A minibinder against a bacterial 3-hydroxyacyl-[acyl-carrier-protein] dehydratase

The starting design was a 64-residue minibinder that laid a helix, a loop and a strand against 3-hydroxyacyl-[acyl-carrier-protein] dehydratase, an enzyme of bacterial fatty acid synthesis. However plausible, the structures and binding effects described here were computed, not measured.

Target sequence: MNWDKEKIKSILPHREPFLFIDEVIEIDGTKKVVAIKNIKDNESFFEGHFPGKPIMPGVLIIEAMAQASIILYYICKPEIAKSHPNYYLGKIKAEFLSPVLPGDKLILETNNVKIIDEAGVVDALAKVGNRIIAKANFVLGIKKSE

Starting design: SNLWFILMPFLMDKLPPGSSVEIETVIDDDGRASLKVKIKYPYKPNLEIEVDPDGEVTSKEVPN

Predicted structure:
């Protein structure tokens, strides 16, 4: 069952131009979430990065994977996530292997390493077709609203 | 999160294939956050960045 953007916006606080999830295409229990961002030719982040050679900034690939990881947290801890907690980044390790270009369909695969009420450890993989774009490990903190 | 605003000038640089980034938030006893960032590049010196709780940024190049 695929989630559309309205469902995603009910979970994530992010909005355009800083929402990097268009669709959730796979949910495997609490183990994995696969999401998609379609990279348009006219994305604003291409204007300065780089003239004549548009390439998605690596930091935005990291952001996309982080947003997908929050969706995985929601699957694991729906009661907490529905309370709209504060998510903060404890640690990221990311490796970049290939660029993302205009027109690419960016696939964001997130895997549950360990998720508890106040924290999550997630392995993430970004792909375009069979090309691996980036690998990352996220340590997320979750703080309930007062 | 506010992490993005503080790091954006340093992370909007080109990250070619073979680059890696490590970011760690360090919370002090008063609950104030600082950031430690390491950027490894394949063909130029690595960059280490620290942002203190007041938002003061220090950086240095580290030979690879």

The binder's first strand paired with a target strand through backbone hydrogen bonds, joining Gly18 and Ser19 to target Phe96, Val21 to Ala94, Ile23 to Ile92 and Thr25 to Gly90. From the helix, Leu3 rested on target Leu89, Trp4 on Val59 and Glu63, Leu11 on Val59 and Met12 on Pro57. In the connecting loop, Leu15 lay against target Gly58 and Phe96.

The first variant, Glu24Ala, shortened a binder strand residue that only grazed target Gly90 and Lys91. The change was predicted to have no effect on binding, and the starting design was kept. Alanine grazed the same residues, suggesting that the glutamate had gained little from the nearby positive charge.

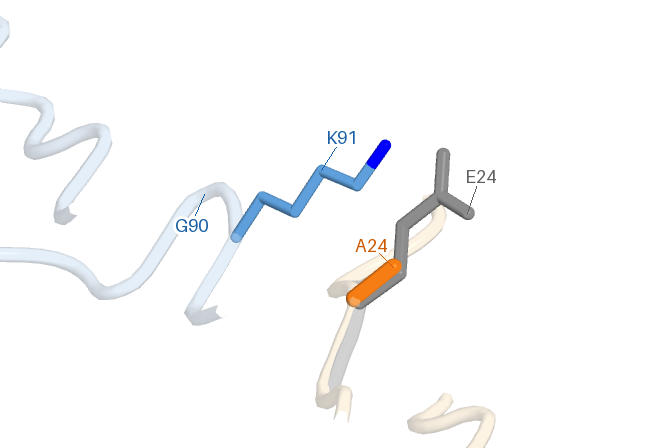
Binder change Glu24Ala beside target Gly90 and Lys91, with the old side chain gray, the new one orange and target residues blue. The close-ups each come from a single predicted structure, whose polar contacts are dashed; a bond that most other predictions lack is treated as absent in the text.

Leu11Phe and Glu22Tyr were tried together. The helix leucine had touched target Val59, while the strand glutamate had lain against Lys93 and formed a salt bridge with Lys91. The pair seemed not to matter for modelled binding and was set aside. Phe11 found no lasting contact, Tyr22 leaned on target Lys91, and binder Thr25 lost its packing against Gly90. Either the salt bridge was worth little, or gains and losses cancelled.

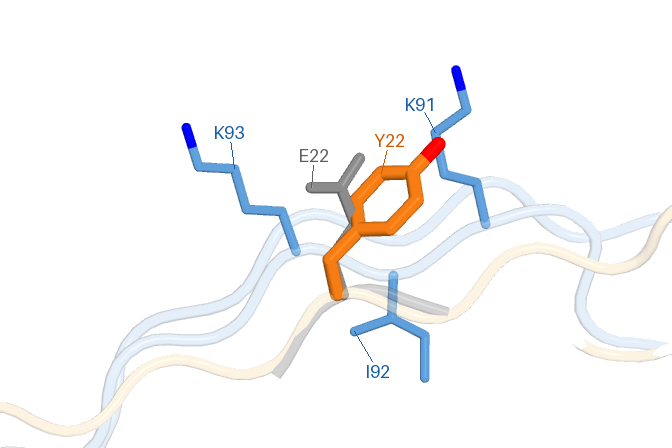
Binder change Glu22Tyr with target Lys91, Ile92 and Lys93.

Lys14Tyr replaced a binder loop residue that sat against target Phe50, close to the like charge of Lys53. The computed interface became stronger, and this variant became the best design so far. Tyrosine touched target Phe50 and Ile55, although binder Trp4 no longer rested on Glu63. In this pose, added nonpolar contact and relief of repulsion may both have helped.

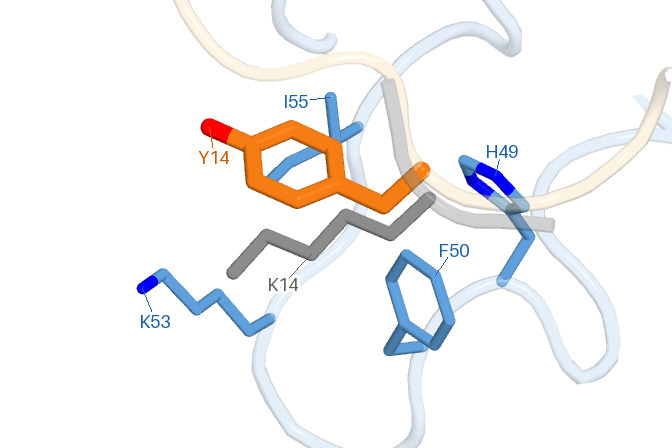
Binder change Lys14Tyr with target His49, Phe50, Lys53 and Ile55.

Next came Pro9Arg in the binder's helix and Asp54Glu in a loop, at positions with no persistent target contact. Predicted binding was judged far better than that of the best design so far, and both were carried forward. Neither new residue engaged the target, but binder Trp4 now reached target Ile62 and hydrogen-bonded to Glu63, and binder Phe5 met target Phe18. Binder Tyr14 lost its contacts, and Pro17 left target Leu97. Proline cannot donate a backbone hydrogen bond, so its removal may have let the helix seat better, though neither change was tested alone.

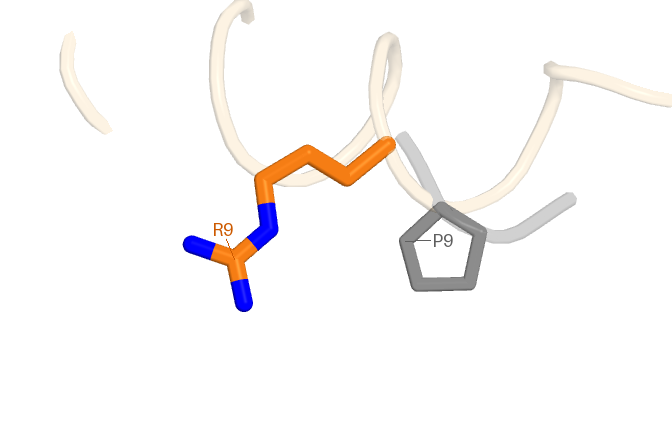
Binder change Pro9Arg, with no target residue near enough to be drawn.

Leu11Val and Asp13Asn altered the helix leucine on target Val59 and a loop aspartate that brushed target His49 and Phe50. Together they were predicted to weaken binding greatly and were dropped. Val11 scarcely reached Val59, Asn13 brushed only His49, and binder Met12 lost its backbone hydrogen bond to His49. The Val59 contact had vanished without evident cost in the Phe11 variant, so valine's poor fit in helices or a disturbed loop seemed likelier causes.

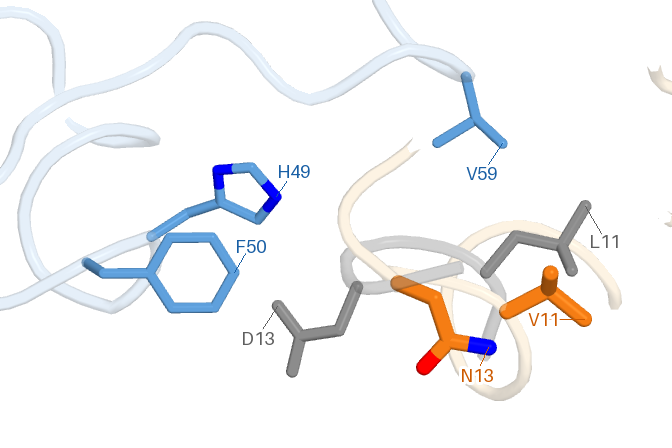
Binder changes Leu11Val and Asp13Asn with target His49, Phe50 and Val59.

Glu22Lys and Ile23Leu changed neighbours on the binder's strand, the first lying against target Lys93 and the second against Leu89 and Ile92. The pair seemed to hurt modelled binding badly and was not kept. Lys22 brought a like charge close to Lys93, Leu23 held Ile92 but not Leu89, and binder Trp4 slipped off target Ile62 and Ile92. Repulsion, altered packing or both could have been responsible.

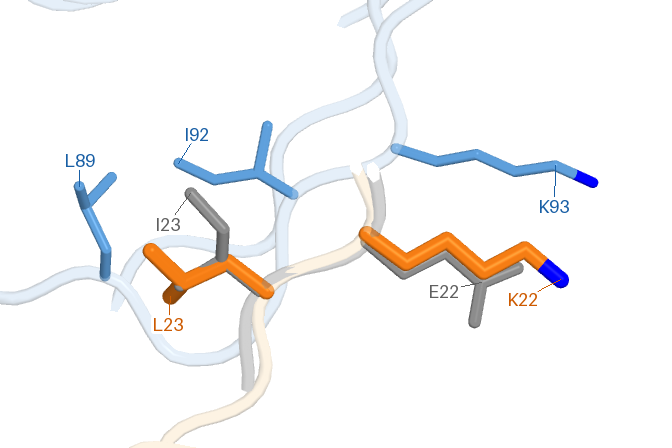
Binder changes Ile23Leu and Glu22Lys with target Leu89, Ile92 and Lys93.

Met8Lys replaced a helix residue lying on target Val59 and Glu63, while Glu56Asp altered a binder strand position with no stable contact. The computed interface became far weaker, and both were discarded. Neither new residue held on to the target, and binder Trp4 lost target Ile62, Leu89 and its hydrogen bond to Glu63. The cost of burying a charge probably outweighed any attraction between Lys8 and Glu63, although Glu56Asp may have contributed.

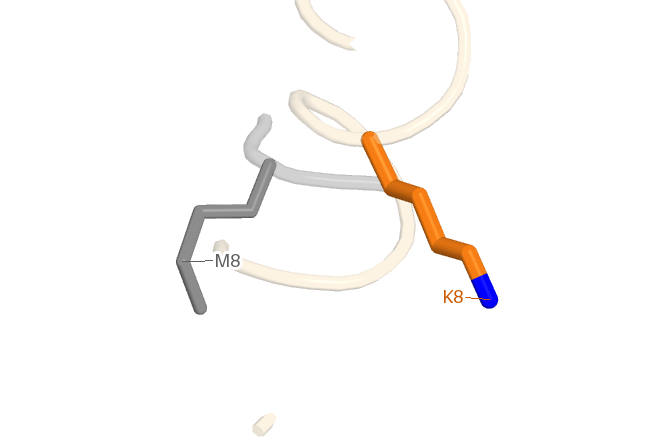
Binder change Met8Lys, with the old binder laid onto the new pose and no target residue near enough to be drawn.

Ile23Leu was then tried alone, at the strand position touching target Leu89 and Ile92. Its predicted binding was judged far worse, so isoleucine stayed. Leucine kept the backbone hydrogen bond and packing with Ile92 but again missed Leu89, and binder Trp4 lost target Ile62, Ile92 and its bond to Glu63. This change was therefore enough for a large loss without Glu22Lys. Isoleucine branches next to the backbone, a shape that suits strands and may have supported the packing around Trp4.

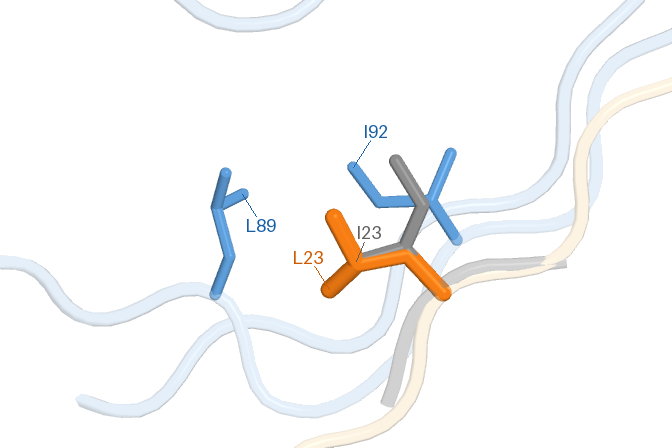
Binder change Ile23Leu with target Leu89 and Ile92.

Tyr14Lys restored the binder's original loop residue, replacing a tyrosine that by now had no lasting target contact. It was predicted to improve binding greatly and gave the new best design so far. Lysine made no lasting contact either, and the only gain, binder Thr25 settling against target Gly90, did not explain so large an effect. Tyrosine's earlier advantage apparently depended on the pose that preceded Pro9Arg and Asp54Glu.

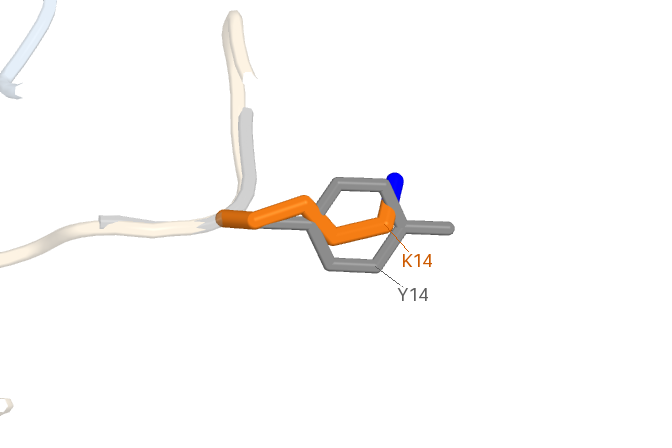
Binder change Tyr14Lys, with no target residue near enough to be drawn.

Pro17Phe enlarged a binder loop residue resting on target Ser98 and Pro99. It seemed to make no difference to modelled binding and was not adopted. Phenylalanine kept those contacts and added Leu97, but perhaps this surface was too exposed to reward a larger side chain.

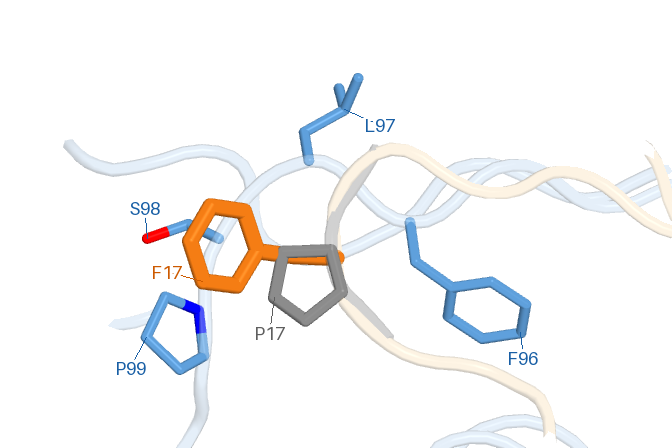
Binder change Pro17Phe with target Phe96, Leu97, Ser98 and Pro99.

Trp4Tyr was combined with Leu15Trp. The helix tryptophan had nestled among target Val59, Ile62, Leu89 and Ile92 while hydrogen-bonding to Glu63, and the loop leucine had covered Gly58, Val59 and Phe96. The computed interface became much weaker, and neither change was retained. Tyr4 merely skimmed Glu63, whereas Trp15 touched Gly58, Ile62 and Phe96. The vacated nonpolar site was a likely cause, though added bulk in the loop may also have mattered.

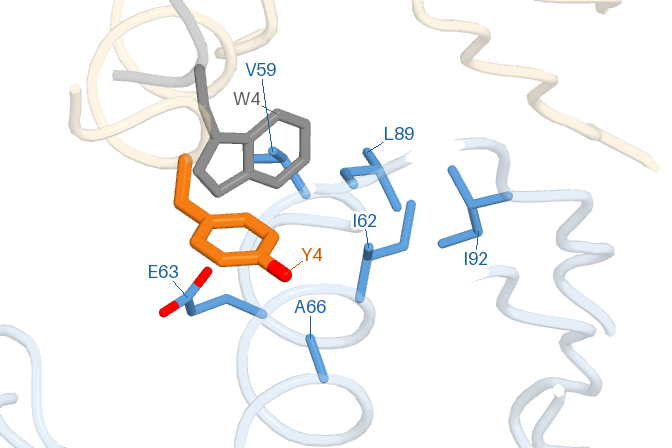
Binder change Trp4Tyr with target Val59, Ile62, Glu63, Ala66, Leu89 and Ile92.

Pro16Asn changed a binder loop residue in glancing contact with target Phe96. Predicted binding was judged equivalent, leaving the best design so far in place. Asparagine lightly touched target His49, Phe50 and Phe96. Binder Leu15 gained a backbone hydrogen bond with target Gly58 while Trp4 lost contact with Ile92, shifts that may have offset each other.

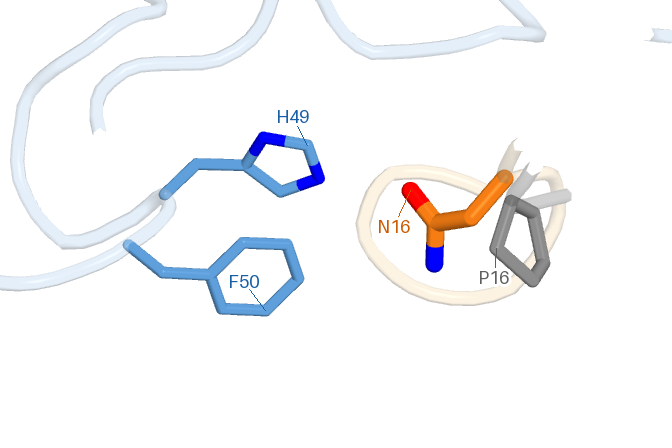
Binder change Pro16Asn with target His49 and Phe50.

Trp4Phe, on its own, replaced the binder tryptophan that spanned target Val59, Ile62, Leu89 and Ile92 and bonded to Glu63. It was predicted to weaken binding sharply and was rejected. Phenylalanine touched only Glu63, and binder Met8 and Leu15 lost contacts too. Since tyrosine had also failed to fill this site, despite being able to donate a hydrogen bond, both the size of the indole and the placement of its NH probably mattered.

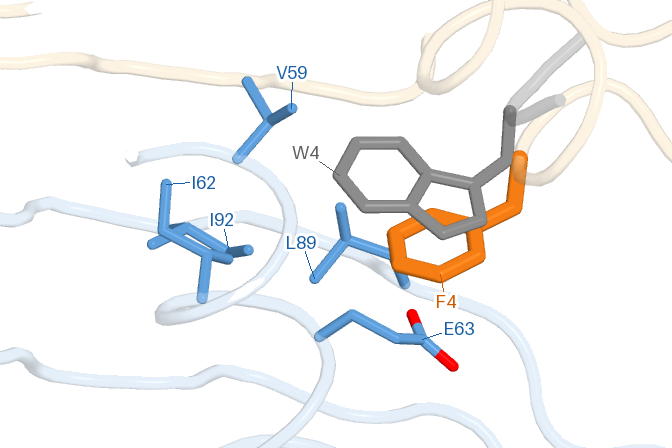
Binder change Trp4Phe with target Val59, Ile62, Glu63, Leu89 and Ile92.

Glu24Met revisited the binder strand position that hardly reached target Gly90 and Lys91. It seemed not to matter for modelled binding, and glutamate remained. Methionine did lie against Lys91, but together with the alanine result this suggested that the side chain contributed little.

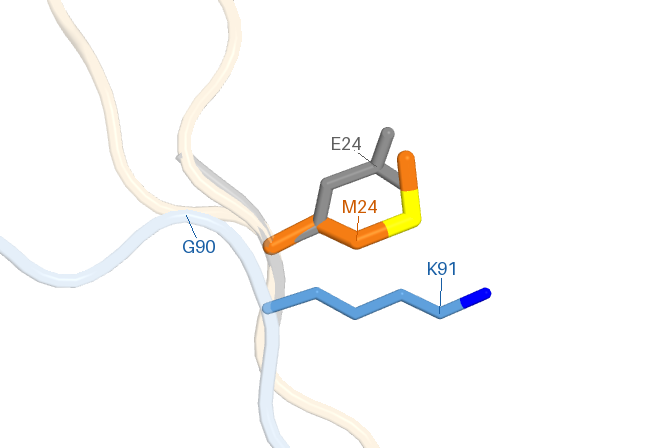
Binder change Glu24Met with target Gly90 and Lys91.

Leu15Ala came with Thr25Glu. The loop leucine had covered target Gly58, Val59 and Phe96, while the strand threonine had paired with Gly90 and hydrogen-bonded to the backbone of Leu89. The computed interface became weaker, and the pair was dropped. Ala15 reached only Phe96, and Glu25 kept its Gly90 contacts but lacked the bond to Leu89. Either the smaller nonpolar surface or the missing hydroxyl could account for the loss.

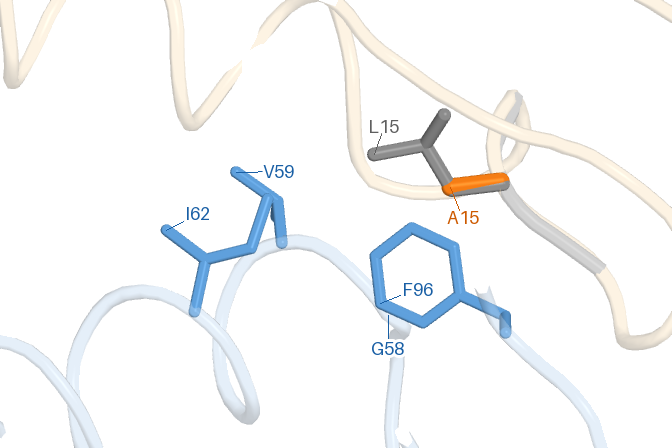
Binder change Leu15Ala with target Gly58, Val59, Ile62 and Phe96.

Glu22Asp shortened the binder strand residue lying against target Lys93. Its predicted binding was judged about equal to that of the best design so far, which stood. Aspartate kept the contact and the charge, so side-chain length appeared unimportant here.

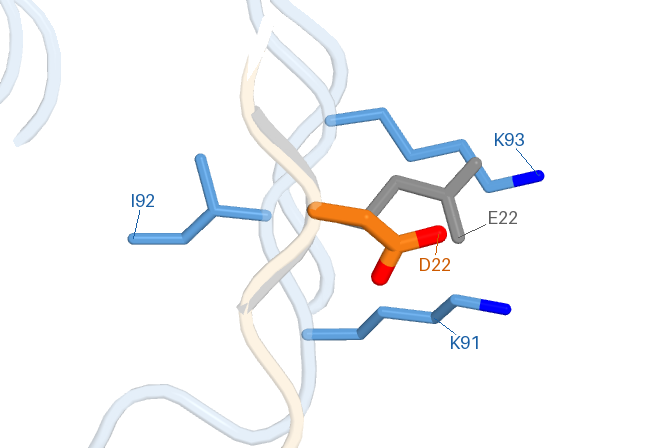
Binder change Glu22Asp with target Lys91, Ile92 and Lys93.

The best design overall was the one produced by Tyr14Lys. It differed from the start only by Pro9Arg and Asp54Glu, yet was predicted to bind far better, with a confidently modelled interface.

Final design: SNLWFILMRFLMDKLPPGSSVEIETVIDDDGRASLKVKIKYPYKPNLEIEVDPEGEVTSKEVPN

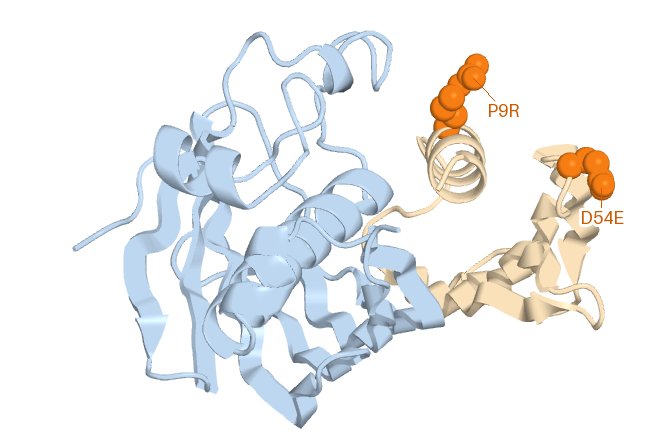
The whole final complex, with the target pale blue, the binder pale orange and the side chains from Pro9Arg and Asp54Glu as orange spheres.

Against this target, the predictions favored a binder strand paired with the backbone from target Gly90 to Phe96, beside a helix covering the nonpolar patch of Val59, Ile62, Leu89 and Ile92. The clearest needs were tryptophan at binder position 4, filling that patch and bonding to target Glu63, and isoleucine at position 23. Even the similar phenylalanine and leucine, respectively, were poor substitutes. Evidence from paired changes also favored keeping nonpolar Met8 and Leu15, the hydroxyl of Thr25, and Leu11 with Asp13.

The predictions further favored arginine over proline at helix position 9, together with Glu54, and in that setting lysine over tyrosine at position 14, although none of these held a steady target contact. Binder positions 16, 17 and 24 tolerated the changes tried, as position 22 did aspartate, but offered no gain. The changes to avoid were chiefly those that unseated Trp4, whether directly or through the residues around it.